Side-Chain Changes in a Minibinder Against MraZ

The target was MraZ, a transcriptional regulator from Actinomycetota, and the sequence used may represent one domain of it. Its site combined a largely hydrophobic helical surface near the C terminus with a more polar patch of strands and loops carrying both positive and negative charges.

Target sequence: MTFRGTFDLTLDAKNRLTVPTRYRASFAEGIVLAAGLEDCVAIWRPEDYDAWTAAALEGHSPLSPEFRKLKRHFTANSHPTELDGAGRVMVPRFLLDSGKLTKDVSVVGAGECLEIWDRTGWASYNGEVLENVSDIAAGLQSSAG

Starting minibinder, 68 residues: SIEFLESKMVALAEQMKPLVEQMKAAEADGDESKAEEVKEEYEFLQSQLFRAYRAYMFYKRQAEAANQ

The two are predicted to dock like this:
Amino acid sequence: MTFRGTFDLTLDAKNRLTVPTRYRASFAEGIVLAAGLEDCVAIWRPEDYDAWTAAALEGHSPLSPEFRKLKRHFTANSHPTELDGAGRVMVPRFLLDSGKLTKDVSVVGAGECLEIWDRTGWASYNGEVLENVSDIAAGLQSSAG
Amino acid sequence: SIEFLESKMVALAEQMKPLVEQMKAAEADGDESKAEEVKEEYEFLQSQLFRAYRAYMFYKRQAEAANQ
Repeated sequence: MTFRGTFDLTLDAKNRLTVPTRYRASFAEGIVLAAGLEDCVAIWRPEDYDAWTAAALEGHSPLSPEFRKLKRHFTANSHPTELDGAGRVMVPRFLLDSGKLTKDVSVVGAGECLEIWDRTGWASYNGEVLENVSDIAAGLQSSAG
Repeated sequence: SIEFLESKMVALAEQMKPLVEQMKAAEADGDESKAEEVKEEYEFLQSQLFRAYRAYMFYKRQAEAANQ
């Protein structure tokens, strides 16, 4: 399953996100909300989150401090939940804070999961990426000359 | 490698540029199905760009830390 697209949405008064209709069936068996690597909140299918964290833990001994720290990070920064009858998921306060989310959000397909970004934060990040890529392109052209 | 990721990011950005114009043209023609198709392709390339960018930044930071 590959999550794609950008959807400009608004959290309601109870901090619930209406999941895009395209993806509601993918979350029929539950959701894991997790802190993203950037200022965002990821929406995972539970089995995909379990596979992703298992892969991240692979290569560490279960007895090592590194394994215990990573496992604790994944469990403490995740929130198992489910869609309600209207196809909405409530985002808990600690994840809203972690992602610096206001009520105006952009939900972005990140391949393995969806990501909830603050709308202005997403615009800023997207601009940063494109600007840095433009600088890299200019550098490569100079090297070739 | 960092060089591979740089080339990949630049190539993805170049592929995305004409899709913006194609989306505008489809919208002007009222072809909603085509506009959605082009938008999905753009967003797919964008997701690949961000994935490459995240990897690029990770390796750059590791390289800087190893030199300190």

In the starting design, the binder's first helix rested against target Val133, Ile136 and Ala137. Its second helix spanned the site, placing Phe50 by target Trp122 and Tyr125, Glu40 by target Arg22, and Arg54 by target Glu38 and Glu115. All structures and outcomes described here were computed, and none was measured in an experiment.

1. Val10Leu, in the binder's first helix, was predicted to be harmful. Valine had rested against target Ile136 and Ala137, whereas the leucine design could not be placed on the target with confidence. The longer side chain may have fitted poorly between the helices.

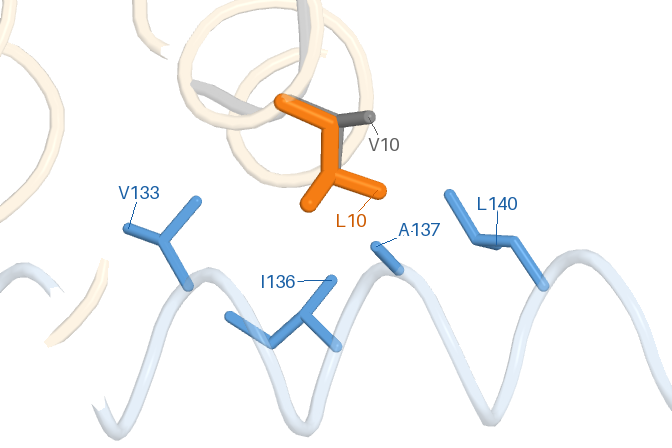
Val10Leu overlaid on the earlier pose, with the old side chain in gray, the new one in orange, and target Val133, Ile136, Ala137 and Leu140 in blue. In every panel, a dashed line is a polar contact in that particular model; the text counts only contacts that most of the models share.

2. Tyr56Ser, in the second helix, was expected to hurt. The tyrosine had covered target Ile136, and without it no reliable binding arrangement emerged. Serine was probably too small and polar to shield that hydrophobic side chain.

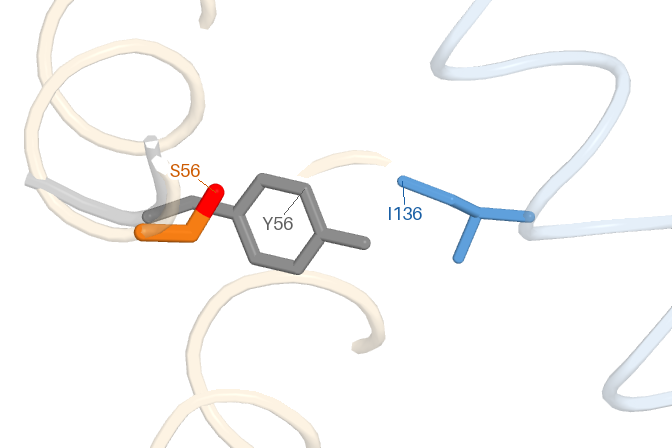
Tyr56Ser overlaid on the earlier pose, beside target Ile136.

3. The prediction for Glu43Leu was harmful. This second-helix glutamate had lain against target Gly5 and Thr6, hydrogen bonding to the Thr6 backbone. A leucine side chain cannot make that bond, which may help explain why the design's placement became uncertain.

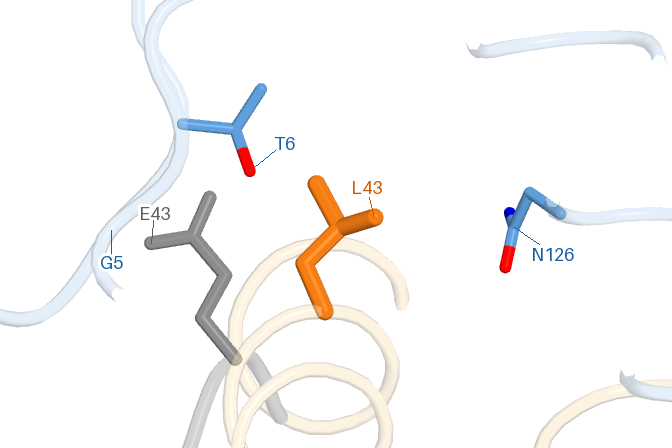
Glu43Leu near target Gly5, Thr6 and Asn126.

4. Ser7Ala was predicted to be harmless, though it brought no gain. Neither residue made a lasting target contact from this first-helix position, so the hydroxyl seemed dispensable. The starting sequence remained the best design so far.

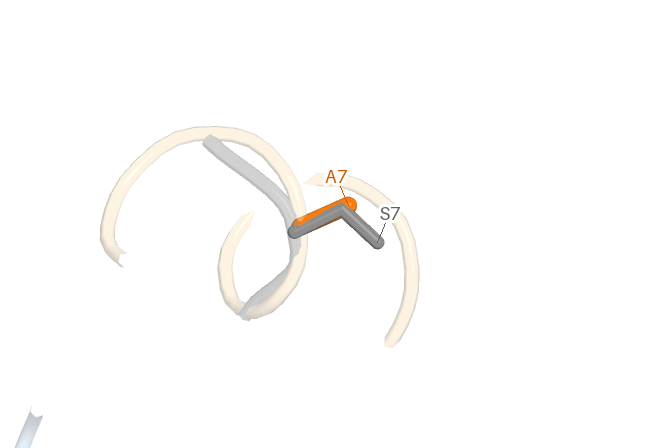
Ser7Ala, with the old binder overlaid on the new pose and no target residue near enough to draw.

5. Together, Val10Tyr and Glu40Gln were expected to hurt. One put a bulky ring where valine had met target Ile136 and Ala137, and the other removed the charge that had paired with target Arg22. No dependable complex was modelled, and crowding, the lost charge or both could have been responsible.

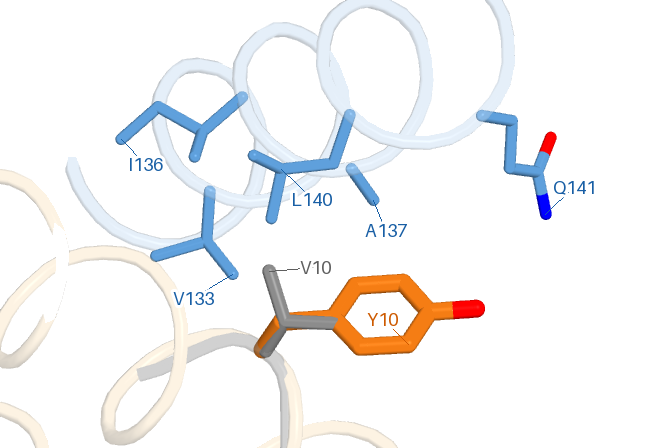
Val10Tyr overlaid on the earlier pose, near target Val133, Ile136, Ala137 and Leu140.

6. The design carrying Glu43Gln and Phe50Tyr was predicted to be a harmful step. Binder Glu43 had bonded to target Thr6, while Phe50 had nestled among target Trp122, Tyr125, Asn126 and Val129. The new design had no convincing placement. An added hydroxyl may have crowded the pocket, but its effect could not be separated from that of the glutamine.

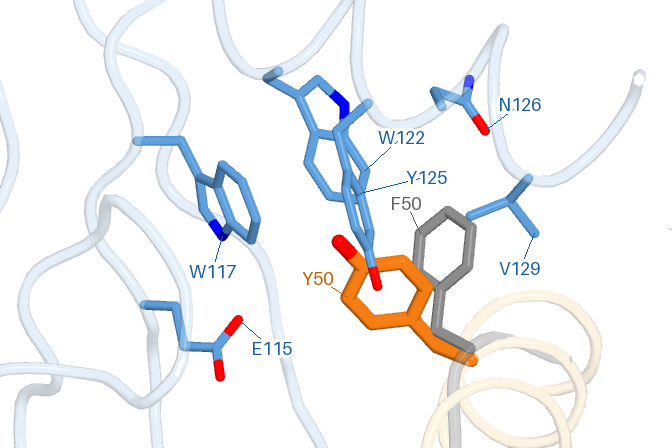
Phe50Tyr overlaid on the earlier pose, among target Trp117, Trp122, Tyr125, Asn126 and Val129.

7. Gln46Asn, in the second helix, was expected to help. The amide still hydrogen bonded to target Asn126, from a side chain one methylene shorter. Binder Phe50 gained contact with target Val108 and Ala110, although Glu43 lost its bond to the backbone of target Thr6. The shorter link may have let the helix settle more snugly, and this became the best design so far.

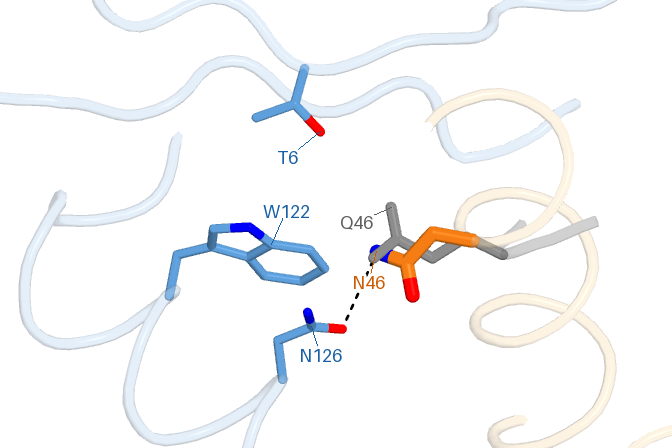
Gln46Asn near target Thr6, Trp122 and Asn126.

8. Made together, Glu43Asp and Phe50His were predicted to be very helpful. Aspartate stayed against target Gly5 and Thr6 without glutamate's hydrogen bond to Thr6. Histidine remained against target Trp122 and Tyr125, exchanged Val108, Ala110 and Trp117 for Asn126 and Val129, and hydrogen bonded to Asn126. Nearby, binder Leu49 shifted from target Val129 to Val133, and binder Tyr53 left target Tyr125. A ring able both to pack and to hydrogen bond plausibly suited this partly polar pocket, but neither change was tested alone. Both were carried forward with Asn46.

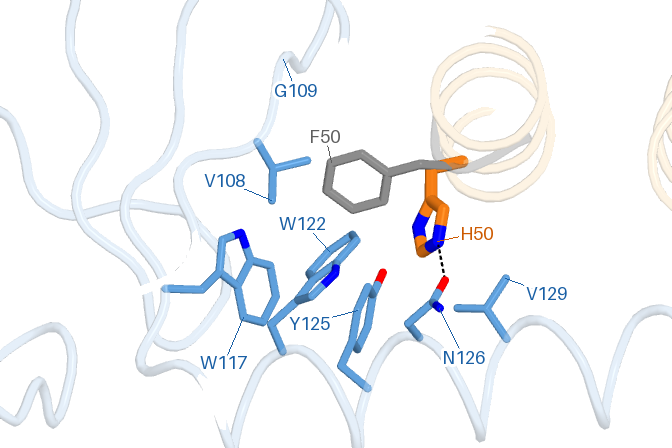
Phe50His among target Val108, Trp117, Trp122, Tyr125, Asn126 and Val129.

9. Tyr42Arg was expected to hurt greatly. This second-helix tyrosine had only grazed target Leu130, and arginine found no stable partner. Binder Ser47 lost its bond to the backbone of target Gly5, and binder Arg51 left target Gly111, while binder Asp43 gained a bond to the target's Thr6 backbone. The contacts at position 42 did not themselves explain so large an effect.

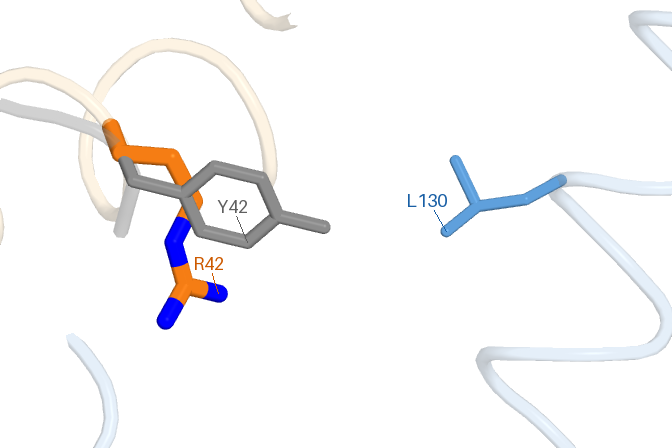
Tyr42Arg beside target Leu130.

10. Combining Glu40Asp with Tyr53Thr was predicted to be very harmful. Binder Glu40 had formed a salt bridge with target Arg22, and Tyr53 had lain across target Val129 and Asn132, hydrogen bonding to the latter. Either shorter replacement may have fallen out of reach of its partners, but the modelled complex was too uncertain to tell.

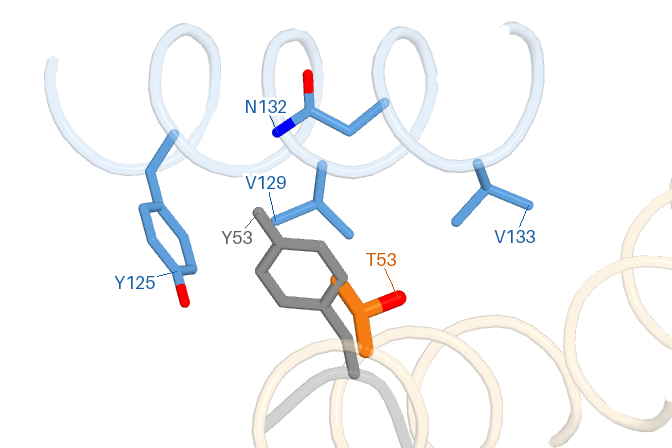
Tyr53Thr overlaid on the earlier pose, near target Tyr125, Val129, Asn132 and Val133.

11. On its own, Tyr53Val was expected to hurt severely. Valine offered neither the broad ring that had covered target Val129 nor a hydroxyl for target Asn132, and the binder could no longer be positioned reliably. Hydrophobic character alone was apparently not enough here.

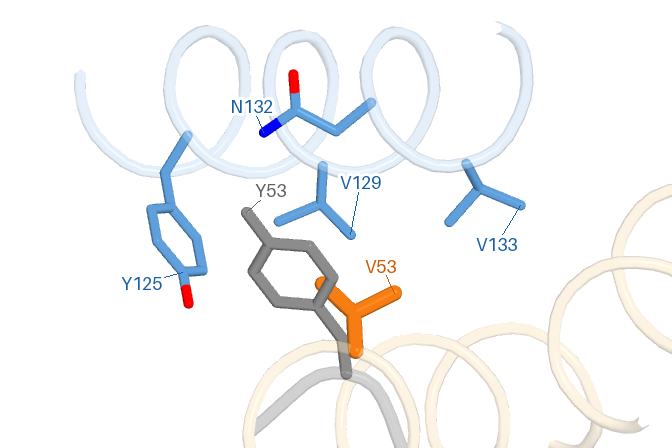
Tyr53Val overlaid on the earlier pose, near target Tyr125, Val129, Asn132 and Val133.

12. Ala13Val and Leu49Met, one in each helix, were predicted to be strongly harmful as a pair. Valine pressed against target Val133, which alanine had only brushed. Methionine kept leucine's contact with target Leu130 but traded Val133 for Val129, and binder Ser47 lost its bond to target Gly5. Extra bulk or altered shape may have displaced the binder despite the added packing.

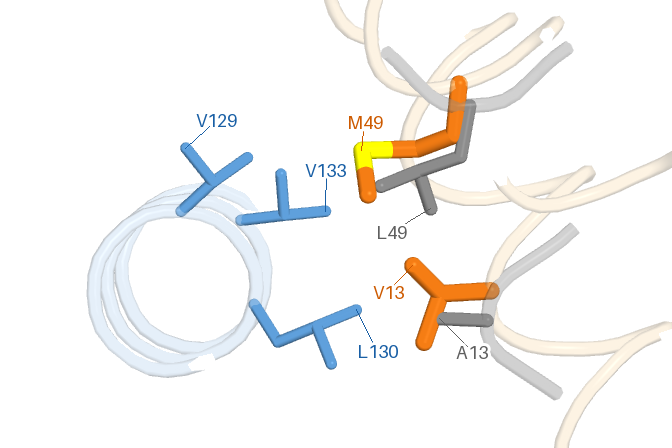
Leu49Met and Ala13Val near target Val129, Leu130 and Val133.

13. Val10Ile with Arg54Asp was expected to hurt badly. Isoleucine kept target Ala137 but lost Ile136. Aspartate hydrogen bonded to target Tyr125, yet gave up arginine's salt bridges to target Glu38 and Glu115 and put a negative charge near Glu38. Binder Ser47 and Arg51 also lost their respective holds on target Gly5 and Gly111. Charge reversal was a likely cause, although the isoleucine may have contributed.

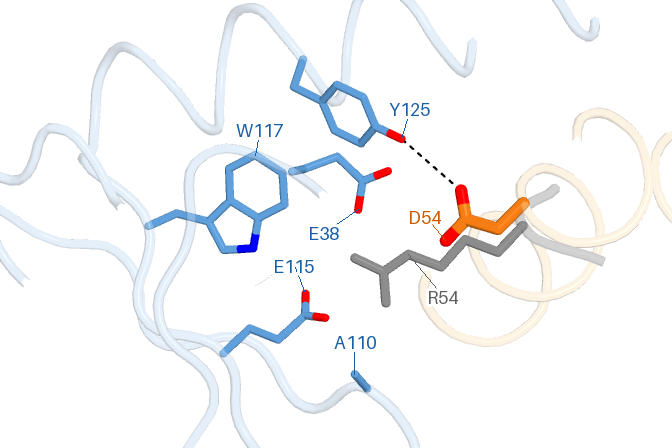
Arg54Asp near target Glu38, Glu115, Trp117 and Tyr125.

14. Asn46Gln, which restored the starting residue, was predicted to be very harmful. The hydrogen bond to target Asn126 survived, but binder Ser47, Leu49 and Arg51 parted from target Gly5, Val133 and Gly111, respectively. New contacts from binder Asp43 to target Thr6 and from Leu49 to target Val129 did not compensate. As in design 7, the length of the amide side chain seemed to govern how the surrounding helix sat.

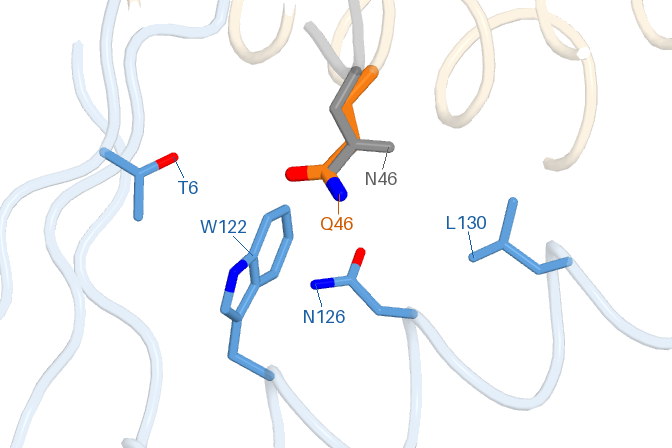
Asn46Gln near target Thr6, Trp122, Asn126 and Leu130.

15. For Glu6Arg with Asp43Glu, the predicted effect was highly harmful. The first change reversed a charge lying against target Ile136, and the second lengthened the acid beside target Gly5 and Thr6. No trustworthy arrangement resulted, and the loss could not be assigned to either change.

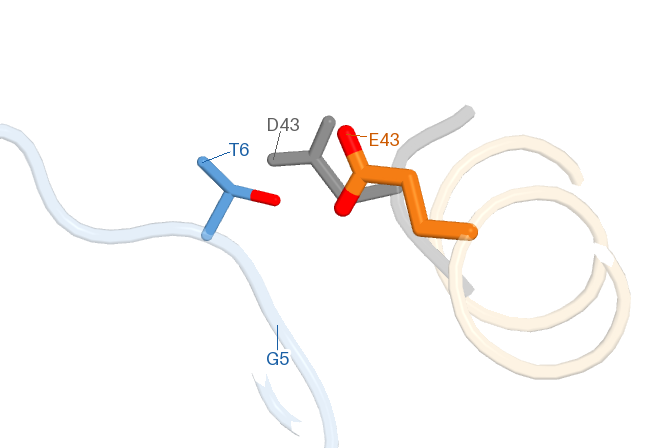
Asp43Glu beside target Gly5 and Thr6.

16. Glu6Lys and Arg54Ala were jointly expected to hurt a great deal. Lysine preserved the contact with target Ile136, but alanine scarcely reached target Glu38 and could not pair with it or Glu115. Binder Leu49 gained target Val129, while the Ser47 and Arg51 contacts with target Gly5 and Gly111 disappeared. Alongside design 13, this suggested that the acidic patch needed a positive partner, though neither design isolated position 54.

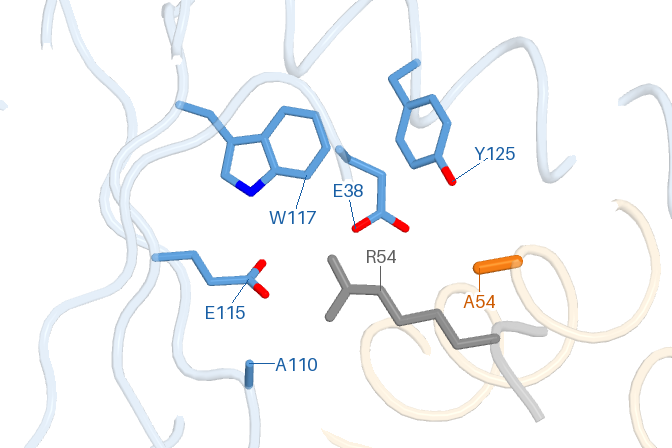
Arg54Ala near target Glu38, Glu115, Trp117 and Tyr125.

17. Gln48Asp, in the second helix, was predicted to be helpful. Glutamine had lacked a consistent partner, whereas aspartate lay against target Arg4 and formed a salt bridge with it. Binder Phe44 gained contact with target Gly5 and Arg22, and binder Ser47 added a bond to the backbone of target Gly109. The charge pair probably steadied this stretch of helix against the target's loops, and the change was kept.

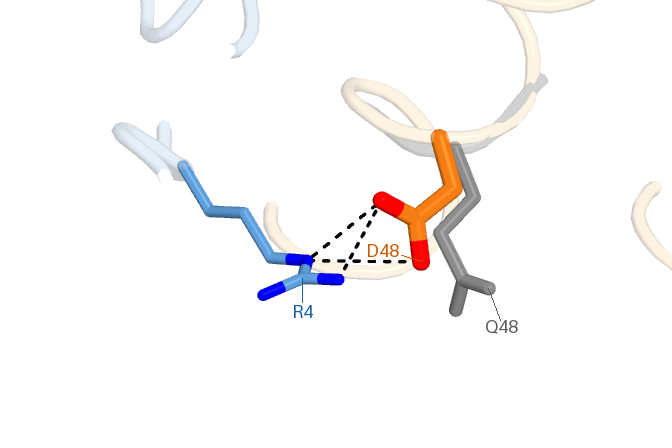
Gln48Asp beside target Arg4.

18. Pairing Glu40Tyr with Tyr53Leu was expected to hurt sharply. These changes removed the charge facing target Arg22 and the ring and hydroxyl facing target Val129 and Asn132, leaving the binder's placement unresolved. Either loss could have mattered, in keeping with the earlier changes at these positions.

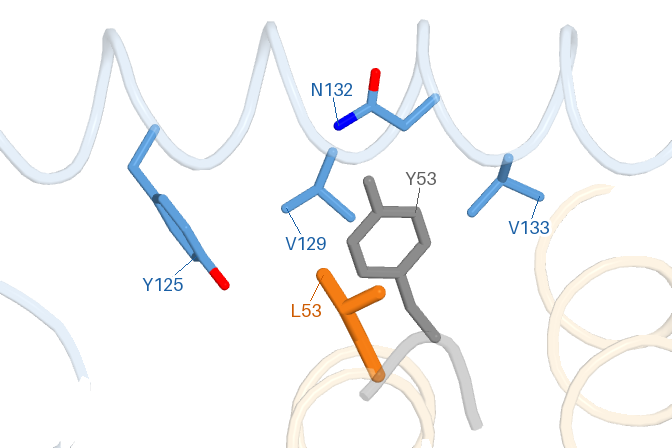
Tyr53Leu overlaid on the earlier pose, near target Tyr125, Val129, Asn132 and Val133.

The best design overall was design 17, which carried Glu43Asp, Gln46Asn, Gln48Asp and Phe50His. It was predicted to be far better than the start, and its interface was modelled with confidence.

Final sequence: SIEFLESKMVALAEQMKPLVEQMKAAEADGDESKAEEVKEEYDFLNSDLHRAYRAYMFYKRQAEAANQ

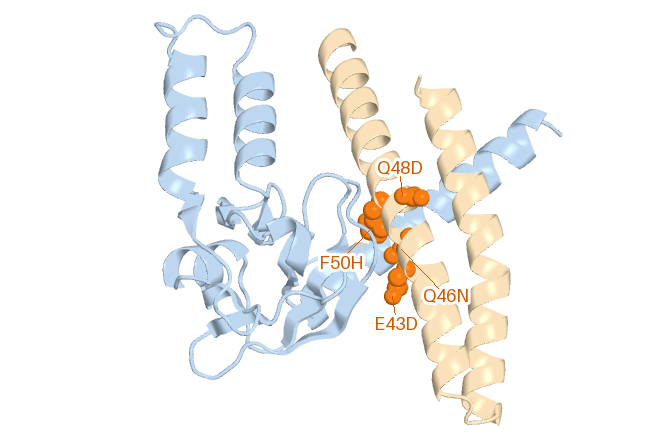
The final complex, with the target in pale blue, the binder in pale orange and the side chains that differ from the start as orange spheres.

The predictions favored a binder whose second helix carried most of the interface, with compact polar residues at its center. Binder Asn46, preferred to glutamine in both comparisons, shared target Asn126 with His50, whose ring also met target Trp122 and Tyr125. His50 was supported only jointly with Asp43, which lay against target Gly5 and Thr6. Around this center, the favored design matched charges: binder Asp48 with target Arg4, binder Glu40 with target Arg22, and binder Arg54 with target Glu38 and Glu115. Of these, only Asp48 was tested alone.

Along the target's helical surface, the predictions favored a small branched valine at binder position 10 and tyrosines at 53 and 56, with Met9 and Leu49 supplying further hydrophobic contact. They argued against leucine at 10, small replacements for those tyrosines and arginine at 42. On the weaker evidence of paired changes, they also disfavored replacing Glu40 or Arg54 and repacking positions 13 and 49. Several poorer designs lost the bond from binder Ser47 to the target backbone, suggesting that a favored side chain had to suit its own partner while leaving its neighbors well seated.